# Shaping a nanobody against ribosomal protein bS6c

The starting design was a nanobody (VHH) directed at the small ribosomal subunit protein bS6c of Cyanophora. All structures and all effects on binding described here were computed, not measured. Residues are numbered sequentially along each chain, not by an antibody scheme.

Target sequence: MQVITLQKPSKKITYRTTYILKPSLTEEEITKEIEDYQKLLIDNGAEDIIIENTGKCRLAYLINKQNDGIYFQITYRGANTLVNILQRRMRLSINTLRYQTFKV

Starting nanobody: QVQLAESGGGLVQPGGSLRLSCSASGGIDELDAIGWYRQAPGKQRELVASILPLLNGGTNYADSVKGRFTISRDNVEKRVYLEMNNLKPEDTAVYYCNALKGGSGYWGQGTQVTVSS

Computed backbone of the complex, before any changes:
């Protein structure tokens, strides 16, 4: 008799989260926020991580609002649970003003 | 402040190889990201390859160059390299080194790569 271990296939999708950090942050504080989000993704199995500072106009278009701040885009590949994990961390961050995630 | 300077561009036949180099003042390991973008005539600038130095974040590549291009770094020489193999006419572009530090992006002046018979 064959023993079957049921494993749900982990479909890996590329996501892009755009976010805005407070404009008052120092360079060190900004690097810390970027590092924390990167670490969270790495620790939860993300692949193909790309981090970019994007122009204010392009992120404002994607988020459908305009705000003062430092605009970033992080692209990552992994299971759909990564989105919830990252967005929960951003929601709790006092330094992250806004965020929005799209499938790529 | 990060100062970037590219070198290694040129004219090459299809199927050929080039190695781009980018020097980065202050070194590589403290950058949030560093890598290569390219812009072909009439097209938007696009990411080619990047390194995330912090947290051993690894390397990443655009789908169009995977398997052909390799990004690497030398922290002693404060340089990032892009090894480009099996070049195609579609790879013709100005290639820019880009670094992200502390929320700011820094760009080199660009180096022309032309792939033509």
């Amino acid at each position: 008799m064959q023993v079957i271990t049921l494993q749900k296939p982990s479909k890996k999708i590329t996501y892009r989260t755009t976010y805005i950090l407070k404009p008052s942050l120092t360079e060190e504080e900004i690097t810390k926020e970027i590092e924390d989000y990167q670490k969270l993704l790495i620790d939860n199995g993300a692949e193909d991580i790309i981090i970019e500072n994007t122009g204010k106009c392009r992120l404002a278009y994607l988020i459908n609002k305009q705000n003062d701040g430092i605009y970033f885009q992080i692209t990552y590949r992994g299971a759909n649970t990564l989105v919830n994990i990252l967005q929960r961390r951003m929601r709790l961050s006092i330094n992250t003003l806004r965020y929005q995630t799209f499938k790529v | 402040q990060v100062q970037l300077a590219e070198s290694g561009g040129g004219l090459v036949q299809p199927g050929g190889s080039l190695r781009l180099s980018c020097s980065a003042s202050g070194g590589i390991d403290e950058l949030d990201a560093i890598g290569w973008y390219r812009q072909a005539p009439g097209k938007q600038r696009e990411l080619v390859a990047s390194i995330l130095p912090l947290l051993n974040g690894g390397t990443n590549y655009a789908d169009s160059v995977k398997g052909r291009f390799t990004i690497s770094r030398d922290n002693v020489e404060k340089r990032v390299y892009l090894e480009m193999n099996n070049l195609k006419p579609e790879d013709t572009a100005v290639y820019y080194c880009n670094a992200l530090k502390g929320g700011s992006g820094y760009w080199g002046q660009g180096t022309q790569v032309t792939v033509s018979s």

The nanobody lay across a target helix and an adjoining strand. On the helix, its CDR1 residue D32 hydrogen-bonded to T31 and rested against T31 and I34. From CDR2, L54 made a backbone hydrogen bond with target Q38, L55 covered target E35, Q38 and K39, and L52 bridged target Q38, I49 and I51.

Along the strand and the loop before it, framework Y37 hydrogen-bonded to target E52, and framework L47 met target I50. Framework N60 lay against target D48 and I50, bonding to the D48 backbone. In CDR3, G103 made a backbone hydrogen bond with target N53.

Each variant was built on the best design so far, called the template, and compared with it.

## D32G

The CDR1 substitution D32G was predicted to diminish binding sharply. Glycine has no side chain to replace aspartate's contacts with target T31 and I34, and the variant could not be placed reliably. The loop had probably lost an anchor on the helix.

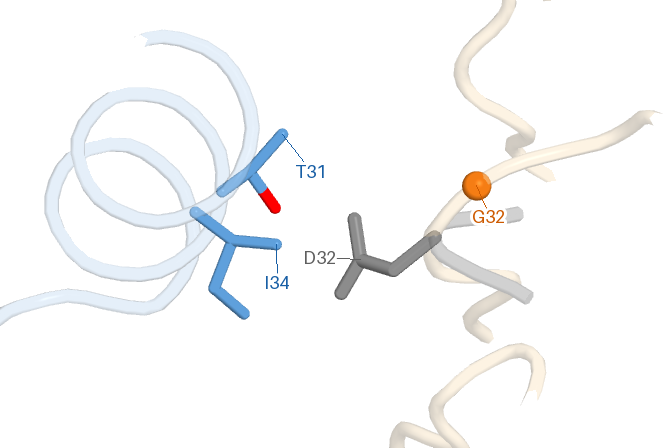
D32G beside target T31 and I34, with the old side chain gray, the new one orange and target residues blue. Here and below, any dashes link polar atoms that lie close in one sampled model; the text follows the consensus of the predictions, so the two can differ.

## D32Q

D32Q was favored by the calculation and became the template. Glutamine gave up the hydrogen bond to target T31 but still leaned on target I34. A longer, uncharged side chain may better suit a spot between that hydrophobic isoleucine and the acidic target E35.

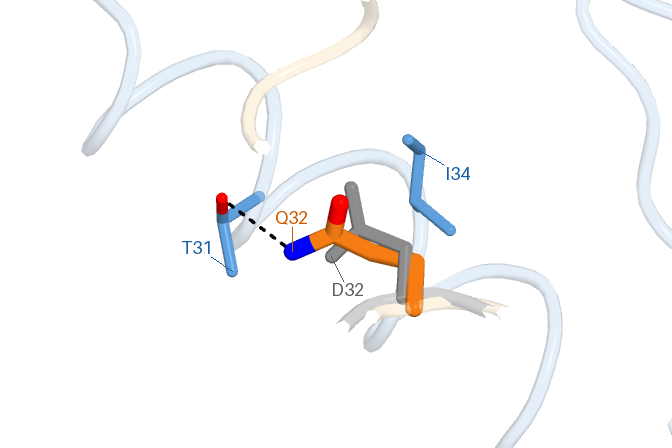
D32Q with target T31 and I34.

## Q32S and G103Q

Pairing Q32S in CDR1 with G103Q in CDR3 was predicted to destabilize the complex severely. No dependable binding position emerged. Serine may be too short to reach target I34, while a side chain at binder position 103 could disturb the backbone bond to target N53. Neither substitution was isolated.

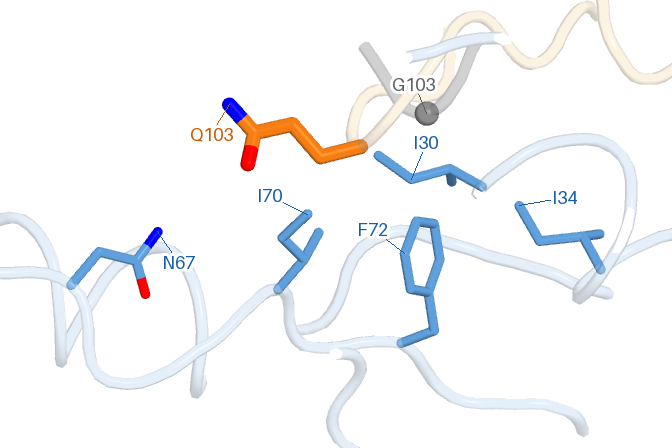
G103Q with target I30, I34, N67, I70 and F72.

## L52I and G57N

With L52I and G57N in CDR2, predicted binding was essentially unchanged, so the template was retained. Binder residue 52 kept target I49 but traded I51 for Q38. G57 had grazed target Q38 and I42, whereas asparagine found no lasting partner. Binder Q32 gained hydrogen bonds to target E35 and Q38, and L55 reached target I42, but L54 lost its bond to Q38. These shifts may have offset one another.

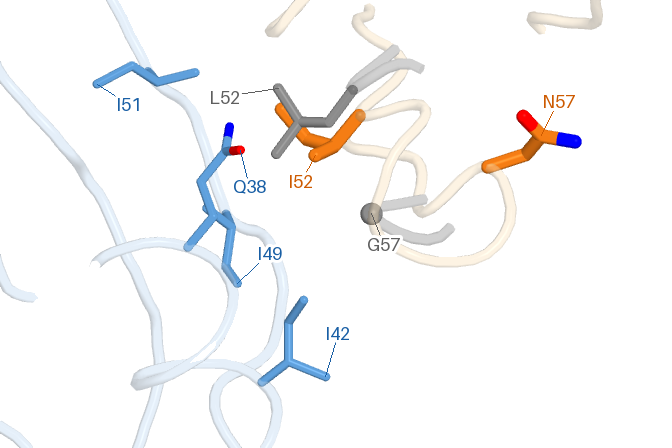
L52I and G57N with target Q38, I42, I49 and I51.

## N56D and S104T

The variant carrying N56D in CDR2 and S104T in CDR3 was expected to be a stronger binder, and both substitutions entered the template. Binder residue 56 had no consistent target contact before or after, and residue 104 only brushed target N53 in either form. The contacts do not explain the gain, and neither substitution can be credited alone.

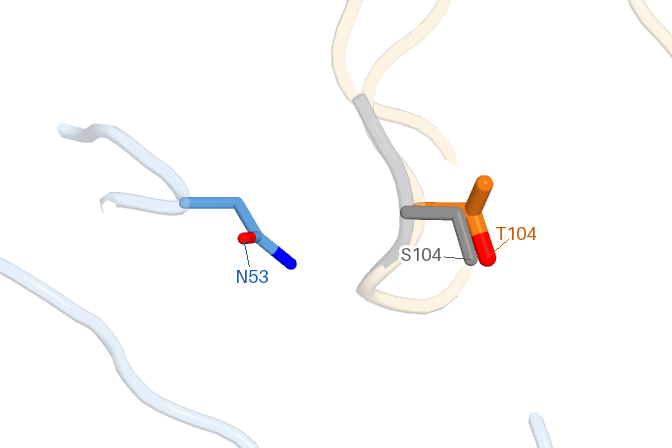
S104T beside target N53.

## L55D and G57R

The calculation strongly disfavored the CDR2 pair L55D and G57R. Leucine had covered target E35, Q38 and K39, whereas aspartate and the new arginine both settled against target I42. Binder L54 lost its bond to target Q38, although Q32 gained contacts with target T31 and E35. Replacing a nonpolar cover with charges beside an isoleucine was plausibly costly, but the two effects could not be separated.

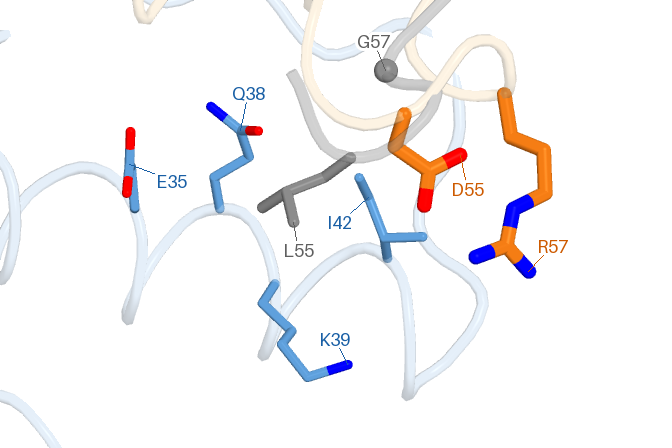
L55D and G57R with target E35, Q38, K39 and I42.

## A33R

A33R in CDR1 greatly reduced predicted binding. Alanine had just reached target I51, and with arginine the model found no convincing arrangement. A long, charged side chain probably could not be accommodated against this hydrophobic part of the strand.

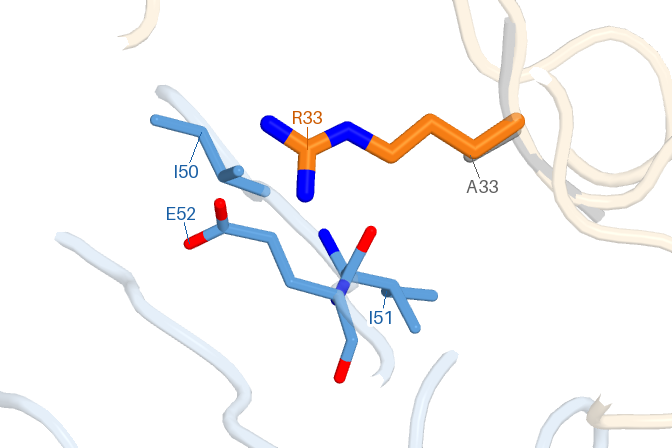
A33R laid onto the earlier design's pose, with target I50, I51 and E52.

## G102I

G102I in CDR3 was expected to give a much weaker binder. Glycine had skimmed target E27, I30 and T31, and the isoleucine variant had no well-defined placement. The loop may pass too close to the helix for a branched side chain, or may need glycine's backbone freedom.

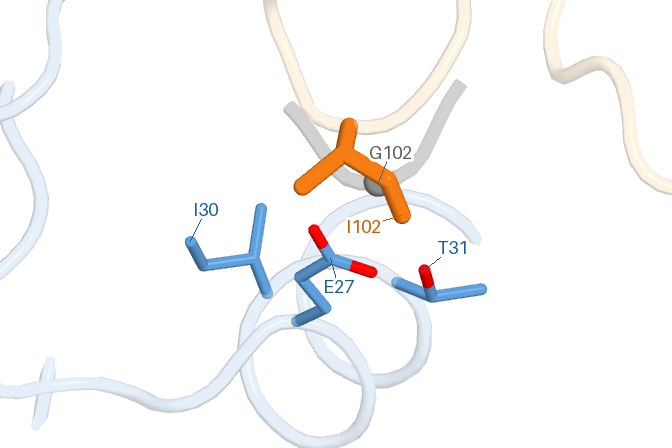
G102I with target E27, I30 and T31.

## Q32D

Restoring aspartate with Q32D was predicted to destabilize the complex greatly. Glutamine's contact with target I34 gave way to an uncertain placement, although aspartate had been accommodated in the starting design. The template now also carried D56 and T104, so the cost of a negative charge near target E35 may depend on the rest of the binder.

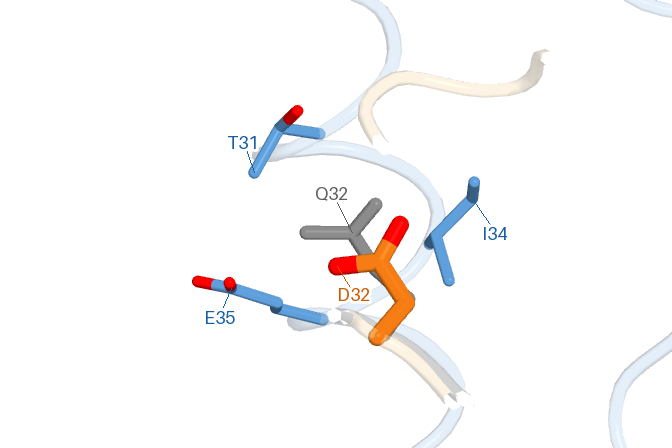
Q32D laid onto the earlier design's pose, with target T31, I34 and E35.

## L52W

L52W in CDR2 was heavily disfavored by the calculation. Leucine had fitted against target I49 and I51, but the tryptophan variant could not be positioned with confidence. Both residues are hydrophobic, which suggests that the large, rigid ring exceeded the available space.

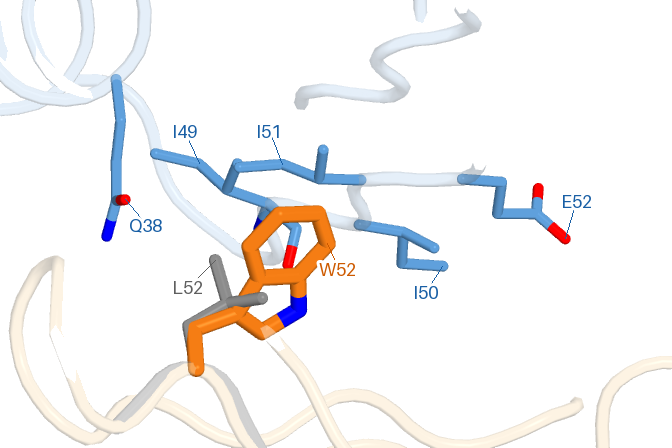
L52W laid onto the earlier design's pose, with target Q38, I49, I50, I51 and E52.

## L55R and L100V

Predicted binding was reduced by L55R in CDR2 together with L100V in CDR3. Of leucine's three helix partners, arginine kept only target K39, bringing two positive charges close together. Binder L100 had sat against target I51, while the shorter valine only grazed target I51, E52, N53 and F72. Repulsion, looser packing or both could be responsible.

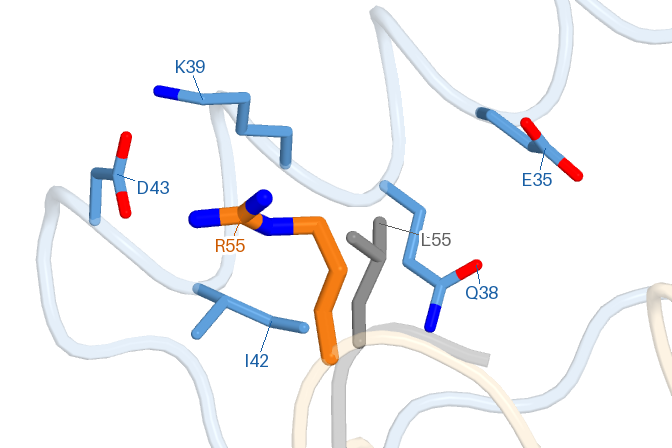
L55R with target E35, Q38, K39, I42 and D43.

## A33T and G57K

Combining A33T in CDR1 with G57K in CDR2 was predicted to diminish binding greatly. Threonine touched target I51 as lightly as alanine had, and lysine lost glycine's faint contacts with target Q38 and I42. Larger changes occurred nearby: binder L52 left target I51, L54 lost its bond to Q38, and L55 left E35. Binder Q32 gained a bond to target Q38 and L55 reached I42, apparently without compensating. Either substitution might have displaced the loops.

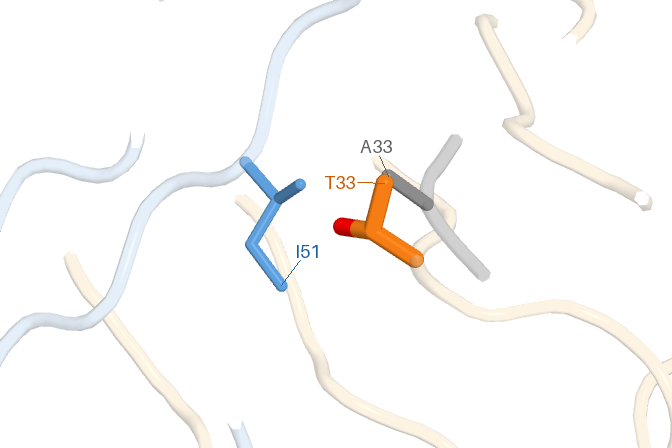
A33T beside target I51.

## A33L

A33L was expected to make a far weaker binder. Alanine's light contact with target I51 was replaced by no trustworthy arrangement at all. Since nonpolar leucine fared badly, as arginine had, size seemed a likelier obstacle than charge.

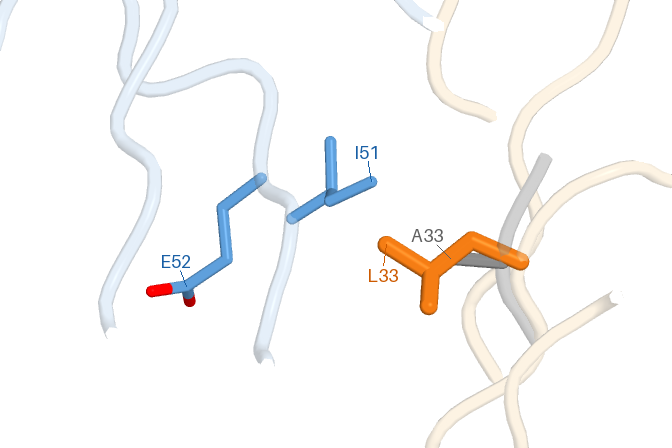
A33L laid onto the earlier design's pose, with target I51 and E52.

## L52I

On its own, L52I was predicted to boost binding, and it joined the template. Isoleucine kept target I49 and released I51. Binder Q32 now lay against target E35, hydrogen-bonded to it, and made a backbone bond with Q38. Binder L54 lost its own bond to Q38, and L55 withdrew from E35 and Q38.

Branching nearer the backbone may have reseated the loops to the advantage of Q32. The earlier, neutral variant with L52I had also carried G57N and lacked D56 and T104, so the difference cannot be assigned to G57N alone.

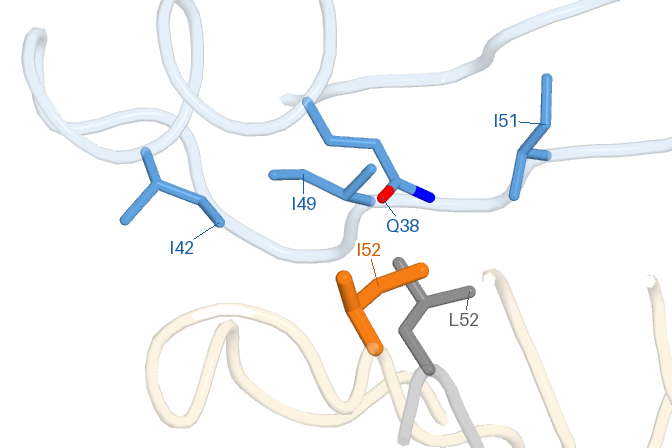
L52I with target Q38, I42, I49 and I51.

## G102I on the I52 template

In this background, G102I was again predicted to destabilize the complex severely. Glycine had still passed lightly over target E27, I30 and T31, and isoleucine again left the placement unresolved. The rearranged contacts had apparently made no allowance for it.

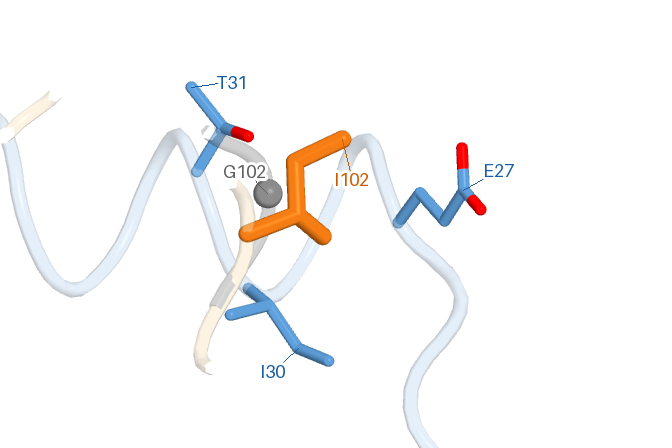
G102I with target E27, I30 and T31.

## L54Y and G102T

L54Y in CDR2 with G102T in CDR3 lowered predicted binding drastically. Leucine had rested on target E35 and K39, and glycine had skirted target E27, I30 and T31, but the variant had no reliable position. Threonine branches as isoleucine does and may have met the same obstacle, though the bulky tyrosine could also have contributed.

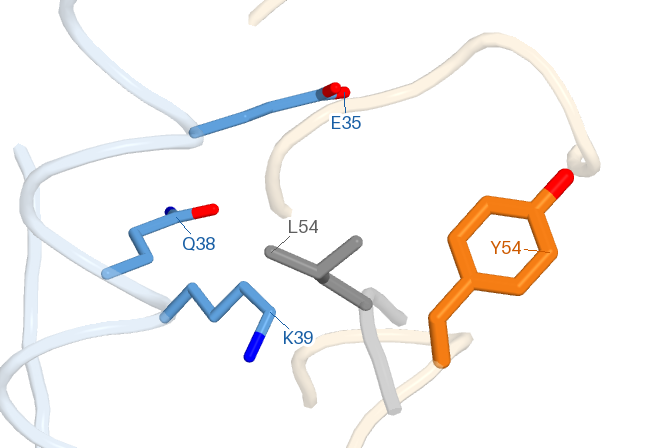
L54Y laid onto the earlier design's pose, with target E35, Q38 and K39.

## The resulting design

The best design carried D32Q, L52I, N56D and S104T. Its interface was modelled with confidence, and it was expected to be a much stronger binder than the starting nanobody.

Final sequence: QVQLAESGGGLVQPGGSLRLSCSASGGIDELQAIGWYRQAPGKQRELVASIIPLLDGGTNYADSVKGRFTISRDNVEKRVYLEMNNLKPEDTAVYYCNALKGGTGYWGQGTQVTVSS

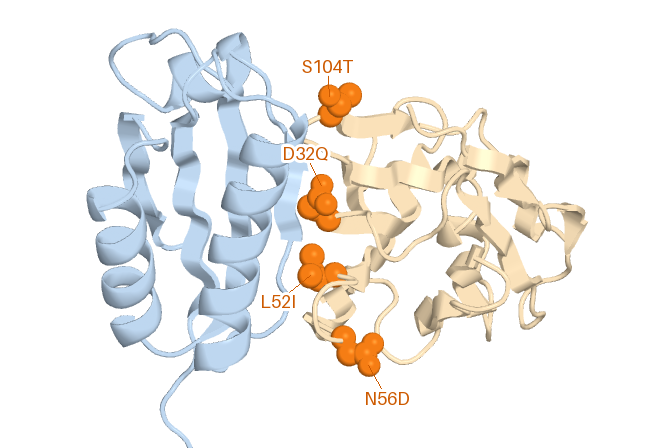
The whole final complex, with the target pale blue, the binder pale orange and side chains that differ from the start as orange spheres.

## What the target wants from a binder

On the helix, the predictions favor a long, neutral, polar side chain at binder position 32, where glutamine engaged target I34, E35 and Q38. They also favor retaining binder L54 and L55 over the aliphatic portions of target E35 and K39.

Along the strand and its preceding loop, the preferred design used medium-sized aliphatic residues: binder I52 on target I49, L47 on I50 and L100 on I51. Binder Y37 and G103 supplied hydrogen bonds to target E52 and N53, and N60 lay against D48 and I50. The framework residues were never varied, and D56 and T104 were supported only as a pair.

The predictions argue against enlarging binder A33 or G102, placing tryptophan at position 52, or shortening Q32. Charges at positions 55 and 57 and a side chain at 103 also appeared only in disfavored variants, though always alongside another substitution. The lightest contacts were not necessarily spare room, and at A33 and G102 the calculation preferred the smallest residue tried.